Interviewer: The target is an HNH endonuclease from Streptomyces: MARIRIWIDPFHADGTVCTHAIKPSGKPRDPKSGCTGRKNYQVMCSEHGKVGEPHGLRVLAEPAQSAHRDSHKAVPASNAA

The starting nanobody, numbered sequentially, is: QVQLVESVGGLVQPGDSLRLSCAASGPDADPDHMAWFRQVPGKEREFVSHIDDDYDTLYADSVEGRFTISRDSAKRTVYLQMNTLAPEDTAAYYCAAWDDYDYYRSEHPTDTSWGQGTLVTVSS

Structure prediction before any mutation:
Amino acid sequence: MARIRIWIDPFHADGTVCTHAIKPSGKPRDPKSGCTGRKNYQVMCSEHGKVGEPHGLRVLAEPAQSAHRDSHKAVPASNAA
Amino acid sequence: QVQLVESVGGLVQPGDSLRLSCAASGPDADPDHMAWFRQVPGKEREFVSHIDDDYDTLYADSVEGRFTISRDSAKRTVYLQMNTLAPEDTAAYYCAAWDDYDYYRSEHPTDTSWGQGTLVTVSS
């Protein structure tokens, strides 16, 4: 059974994925890292790429993550790990 | 996870103010993030406001300018000052808290702690 992966990536203002060490505020822990901070969060799907609108906090993207995960399931669906 | 205890809400008139508080307790009672959400029965839970450990704030458009979130880290308490209340603000209000962790490529949902909710009713 192929496994669909649905996750949330953090993005800089320039649209690149942030892999830097970050404070809870989204500002870089290392001011010399070149990181501009995390601007938004986007649901990602291994099959569909970017899904939906960006969100200002990761926790705000989570309902969209769940809704997209549910859209991959037959009706009625059981939860996937 | 922290335990969150919300103040009693209330029944108020349009234009009134109300202040909610939420106290965090337990072994990890200094969360990085604290927030307020609200829910009208039959609708999805809606973001209201957030404050982080740098005291930076974020508001939903519907409440910006009327509501103010603040935090007292010594008391481990978050507050929501709600001014100019309107009937559309009627909802169960939930305090939320979570710690920061590495979100890169994580499928795991945030481990959010929730209060039990407190009802705010703005009547005619």
């Amino acid at each position: 059974m192929a496994r669909i992966r649905i996750w949330i990536d953090p993005f800089h203002a320039d649209g690149t994925v942030c892999t830097h060490a970050i404070k809870p505020s989204g500002k870089p822990r290392d001011p010399k890292s070149g990181c501009t901070g995390r601007k938004n969060y986007q649901v990602m799907c291994s099959e569909h790429g970017k899904v939906g609108e960006p969100h200002g906090l990761r926790v705000l993207a989570e309902p969209a993550q769940s809704a997209h995960r549910d859209s991959h399931k037959a009706v009625p669906a059981s939860n996937a790990a | 996870q922290v335990q969150l205890v919300e103040s009693v809400g209330g029944l108020v008139q349009p234009g009134d103010s109300l202040r909610l508080s939420c106290a965090a307790s337990g072994p990890d009672a200094d969360p990085d993030h604290m927030a307020w959400f609200r829910q009208v029965p039959g609708k999805e839970r809606e973001f209201v406001s957030h404050i982080d450990d740098d005291y930076d704030t974020l508001y939903a458009d519907s409440v910006e300018g009327r509501f103010t979130i603040s935090r007292d880290s010594a008391k481990r308490t978050v507050y929501l000052q709600m001014n100019t209340l309107a009937p559309e603000d009627t909802a169960a209000y939930y305090c939320a808290a979570w710690d920061d962790y590495d979100y890169y490529r994580s499928e795991h949902p945030t481990d959010t702690s929730w209060g039990q909710g407190t009802l705010v009713t703005v009547s005619s």

Designer: All structures and binding effects here are computed predictions, not laboratory measurements.

Interviewer: Round 1 is H108Y in CDR3, where the histidine makes a backbone hydrogen bond to target R58. What happens?

Designer: The mutation is predicted to be harmless, but no improvement, so the start remains the reference. Tyrosine keeps the bond, which probably needs no particular side chain.

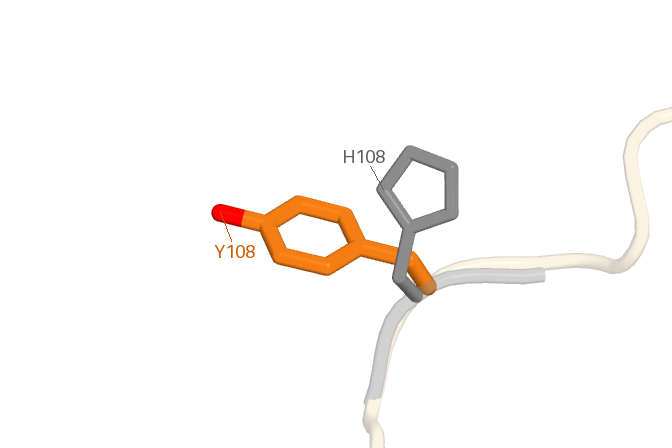
H108Y, with no target residue near enough to draw; close-ups show old side chains gray, new ones orange and target residues blue. Here and below, any dashes link polar atoms that lie close in one sampled model; the description keeps to bonds found in a majority of the models.

Interviewer: Round 2 is Y101H, at a CDR3 tyrosine that only grazes target R58.

Designer: Predicted affinity increases, making this the reference. H101 forms a backbone hydrogen bond to target R38, while CDR1's H33 moves from target P24 to S25. The smaller ring may let the loops settle differently.

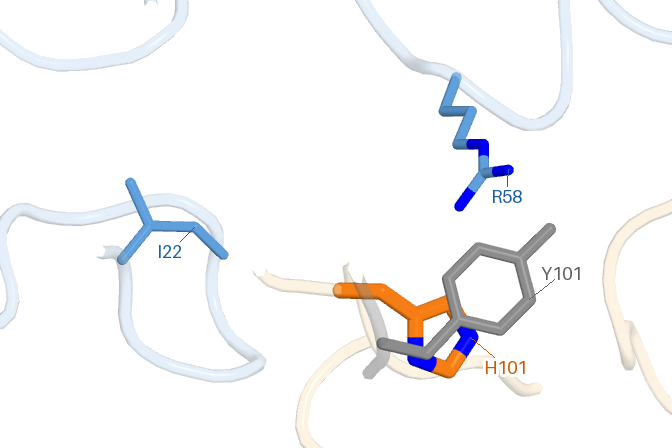
Y101H with target I22 and R58.

Interviewer: Round 3 combines L58V, D100Q and S106R. On the target, L58 rests against L57, D100 hydrogen-bonds to P24 and Y41, and S106 has a backbone bond to Q65.

Designer: That is a large predicted loss, with no reliable binding arrangement. Lengthening D100 may disturb its bonds, but any of the three could be responsible.

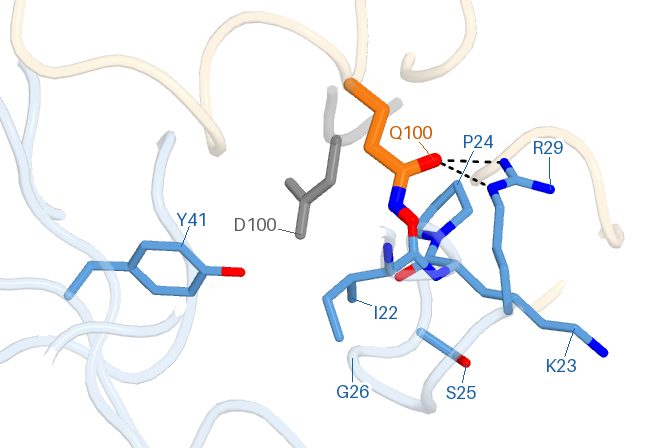
D100Q with target P24, S25, G26 and Y41.

Interviewer: Round 4 pairs H101Y with E107N. H101 has its bond to target R38, and E107 forms salt bridges with target R3 and R5.

Designer: Predicted affinity decreases sharply, and the model cannot place the binder confidently. The pair undoes the earlier gain and removes a charge, but their shares are unknown.

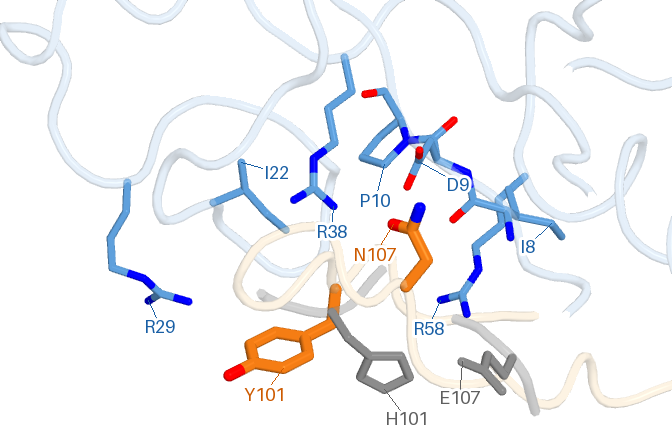
E107N and H101Y overlaid on the reference pose, with target R38 and R58.

Interviewer: Round 5 brings Y104W, R105V and T112Y, all in CDR3. Y104 lies against target P10 and T19, R105 against W7 with a salt bridge to D9, and T112 against V59 with a hydrogen bond to E62.

Designer: Together they are expected to hurt badly, leaving no trustworthy pose. Added bulk or lost polar contacts could explain it.

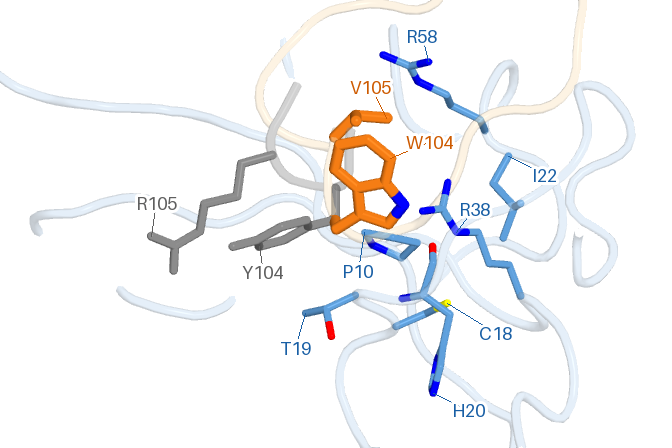
Y104W and R105V overlaid on the reference pose, with target P10 and T19.

Interviewer: Round 6 has D32S, S106G and E107N. D32, in CDR1, touches target P24 and hydrogen-bonds to S25. S106 still bonds to target Q65, and E107 to R3 and R5.

Designer: This is a better predicted binder and becomes the reference. S32 stays against P24 and S25, but G106 and N107 have no stable target contact, and R105 loses target W7 and D9. The contacts don't explain the gain, though E107N is evidently tolerable in this combination.

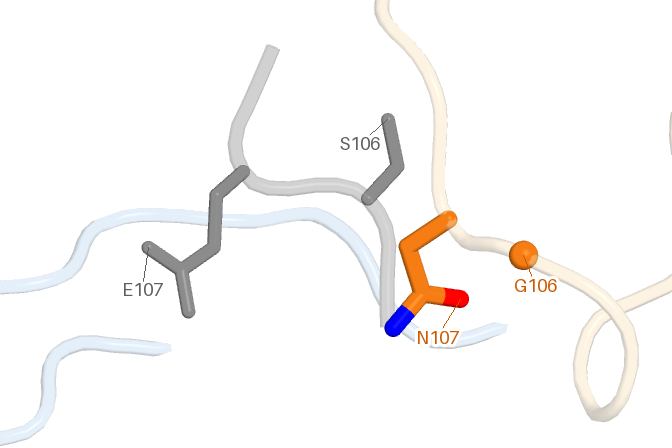
E107N and S106G, with the old binder overlaid on the new pose and no target residue near enough to draw.

Interviewer: Round 7 is H33S alone. That histidine sits against target S25 and hydrogen-bonds to its backbone.

Designer: It is predicted to be very harmful, and no dependable pose emerges. Serine can hydrogen-bond too, but probably lacks the ring's reach and packing surface.

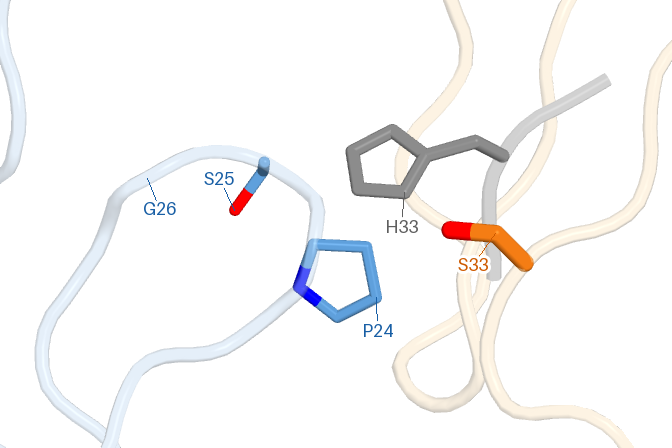
H33S with target P24, S25 and G26.

Interviewer: Round 8 revisits H108Y, with the histidine now just brushing target R58.

Designer: Predicted affinity is about unchanged, so the reference stays. Tyrosine does pack against R58, but that contact apparently adds little.

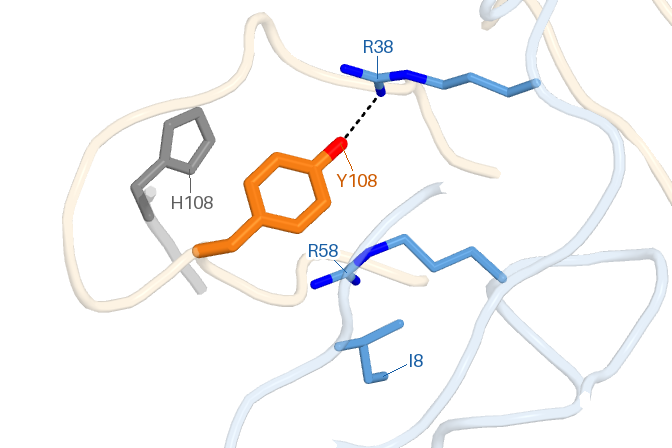
H108Y with target I8, R38 and R58.

Interviewer: Round 9 combines W98K and D100I in CDR3. W98 covers target L57 and V59. D100 bonds to target P24 and Y41, and now forms a salt bridge with R38.

Designer: The predicted loss is severe, with placement uncertain. Both mutations look mismatched, putting a charge on a hydrophobic patch and a hydrocarbon among polar partners.

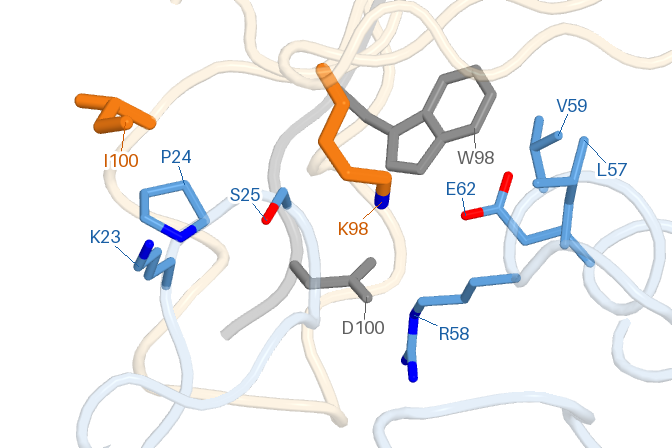
D100I and W98K overlaid on the reference pose, with target P24, L57 and V59.

Interviewer: Round 10 is S32D with T112V. S32 touches target P24 and S25, while T112 touches V59 and hydrogen-bonds to E62.

Designer: It is a poorer predicted binder. The pose shifts, D32 and H33 lose S25, and V112 hardly reaches V59. Valine has no hydroxyl for E62, though either mutation could drive the shift.

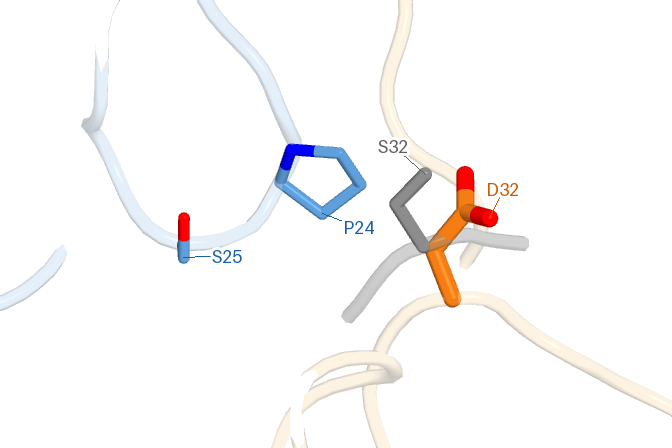
S32D with target P24 and S25.

Interviewer: Round 11 makes D54Y and D56F in CDR2, where both aspartates form salt bridges with target K27.

Designer: Predicted affinity decreases steeply, and the complex is no longer confidently modelled. Aromatic rings probably cannot replace acids around that positive lysine.

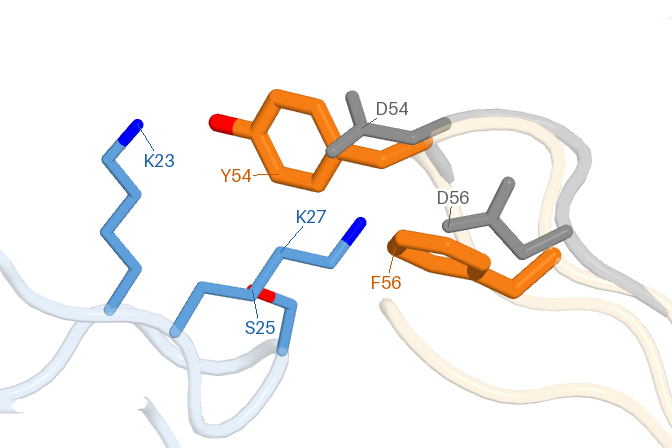
D54Y and D56F overlaid on the reference pose, with target K23, S25 and K27.

Interviewer: Round 12 pairs W98F with Y103M. W98 spans target L57 and V59, and Y103 lies on P10, V17 and T19.

Designer: They are expected to hurt. F98 keeps only V59, and M103 leaves its patch, just skimming target R38. Both sites may need a broader ring.

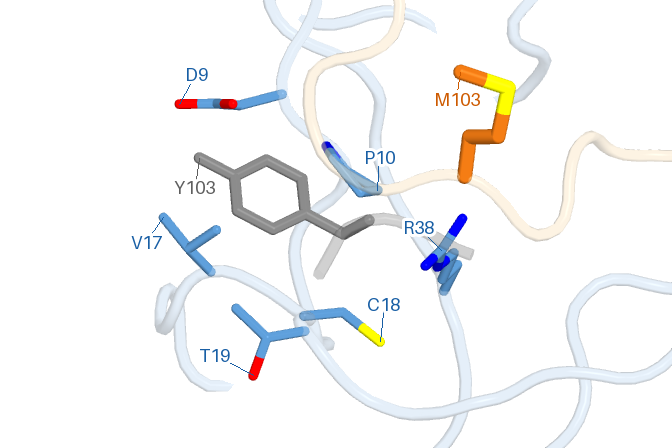
Y103M with target P10, V17, T19 and R38.

Interviewer: Round 13 combines S32R, H50L and D100W. S32 contacts target P24 and S25, CDR2's H50 contacts L57, and D100 holds P24, R38 and Y41.

Designer: This is a far poorer predicted binder, without a credible pose. Two bulky newcomers may crowd the target's P24 loop. Every D100 replacement so far accompanies a large loss, though always alongside other mutations.

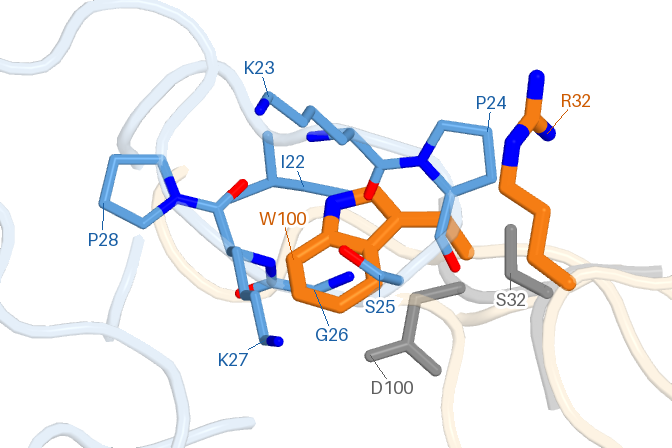
D100W and S32R overlaid on the reference pose, with target P24, S25 and G26.

Interviewer: Round 14 is P31L in CDR1 and D111I in CDR3. Neither original residue has a lasting target contact.

Designer: The pair gives a predicted gain and becomes the reference. L31 still makes no stable contact, but I111 packs against target V59 as T112 leaves it. Binder Y103, R105 and N107 gain target D9, W7 and Q65, respectively. Hydrophobic packing at V59 is a plausible cause, although P31L may contribute.

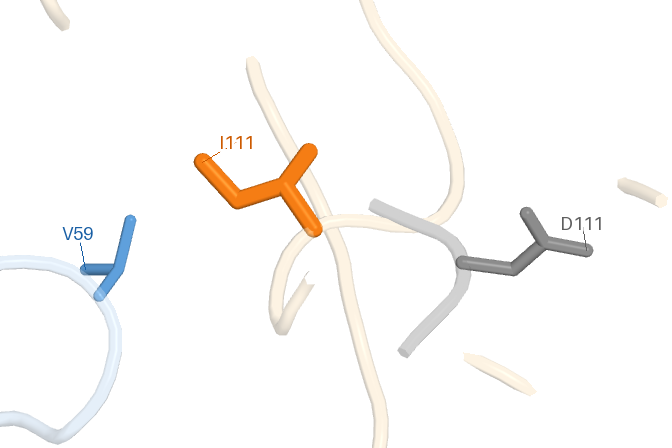
D111I with target V59, the old binder overlaid on the new pose.

Interviewer: Round 15 has S32T, R105N and P109Y. S32 touches target P24 and S25. R105 lies on target W7 and the like-charged R5, and P109 grazes R58 and E62.

Designer: They are predicted to be strongly harmful, leaving the pose unresolved. Any relief from repulsion may be outweighed by lost packing or a loop reshaped without its proline.

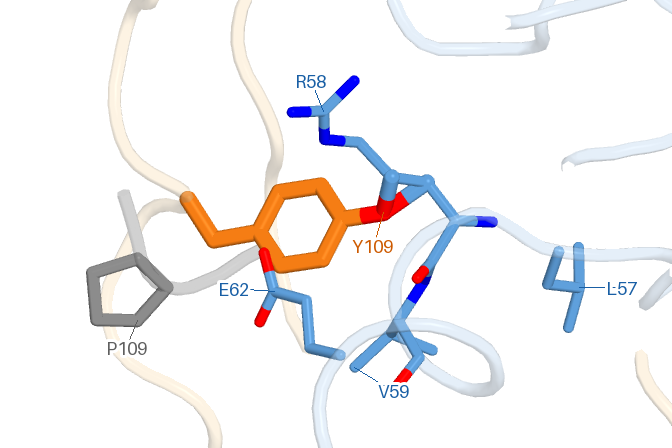
P109Y with target L57, R58, V59 and E62.

Interviewer: Round 16 is Y103N. The tyrosine hydrogen-bonds to target D9 and covers P10, V17 and T19.

Designer: Predicted affinity decreases. N103 holds no consistent contact, and new ones from binder Y104, R105 and G106 don't compensate. As with methionine, the missing ring and hydroxyl probably matter.

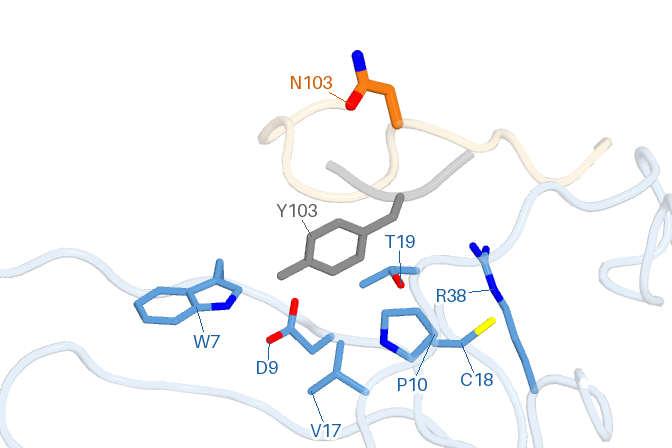
Y103N with target D9, P10, V17 and T19.

Interviewer: Round 17 is H108W, where histidine again makes a backbone hydrogen bond to target R58.

Designer: It brings a heavy predicted loss and no convincing pose. Tyrosine is tolerated in earlier references, so the larger double ring may not fit.

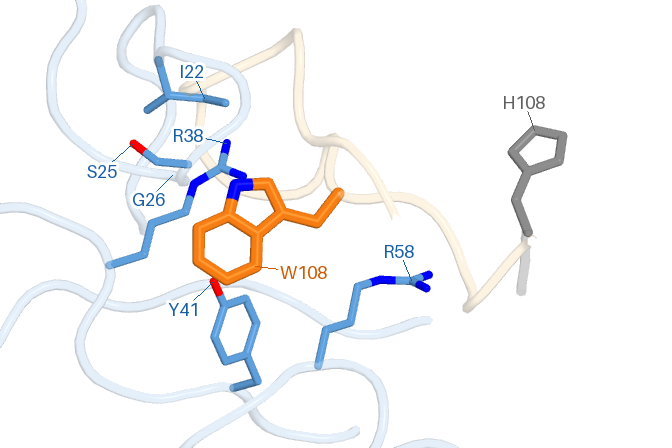
H108W overlaid on the reference pose, with target R38, Y41 and R58.

Interviewer: Round 18 is S32D by itself, at the serine against target P24 and S25.

Designer: It is expected to hurt greatly, and the model finds no secure placement. Aspartate also features in round 10's loss, yet the earliest references accommodate it, so the preference for serine probably depends on the surrounding loops.

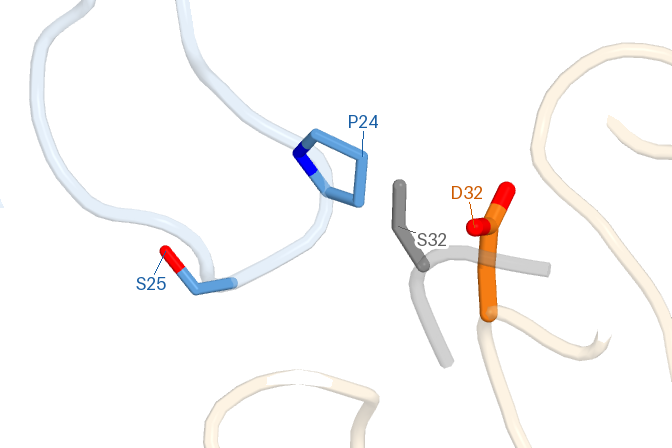
S32D with target P24 and S25.

Interviewer: Which design is best overall?

Designer: The round 14 reference, carrying P31L, D32S, Y101H, S106G, E107N and D111I. It is a far better predicted binder than the start, with a moderately confident interface: QVQLVESVGGLVQPGDSLRLSCAASGPDADLSHMAWFRQVPGKEREFVSHIDDDYDTLYADSVEGRFTISRDSAKRTVYLQMNTLAPEDTAAYYCAAWDDHDYYRGNHPTITSWGQGTLVTVSS

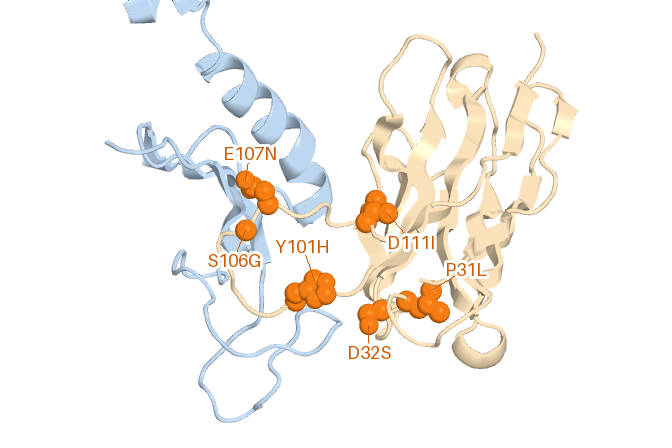
The final complex, with target pale blue, binder pale orange and side chains changed from the start as orange spheres.

Interviewer: What does this target want from a binder?

Designer: At the target's P24–G26 loop, the predictions favor a small serine at binder position 32, histidine at 33 and aspartate at 100, which also reaches target Y41. They favor acidic binder residues 52, 54 and 56 around target K27, and histidine at 101 beside target R38.

The target's hydrophobic L57, V59 and L60 suit the binder's F37, F47, L58, W98 and I111, with T110 hydrogen-bonding to nearby R58 and E62. Binder Y103 supplies a ring for target P10, V17 and T19, and a hydrogen bond to D9.

The clearest changes to avoid, each a predicted loss alone, are H33S, Y103N, H108W and S32D. Combined mutations also argue against stripping the acids at 54, 56 and 100 or putting a charge at 98.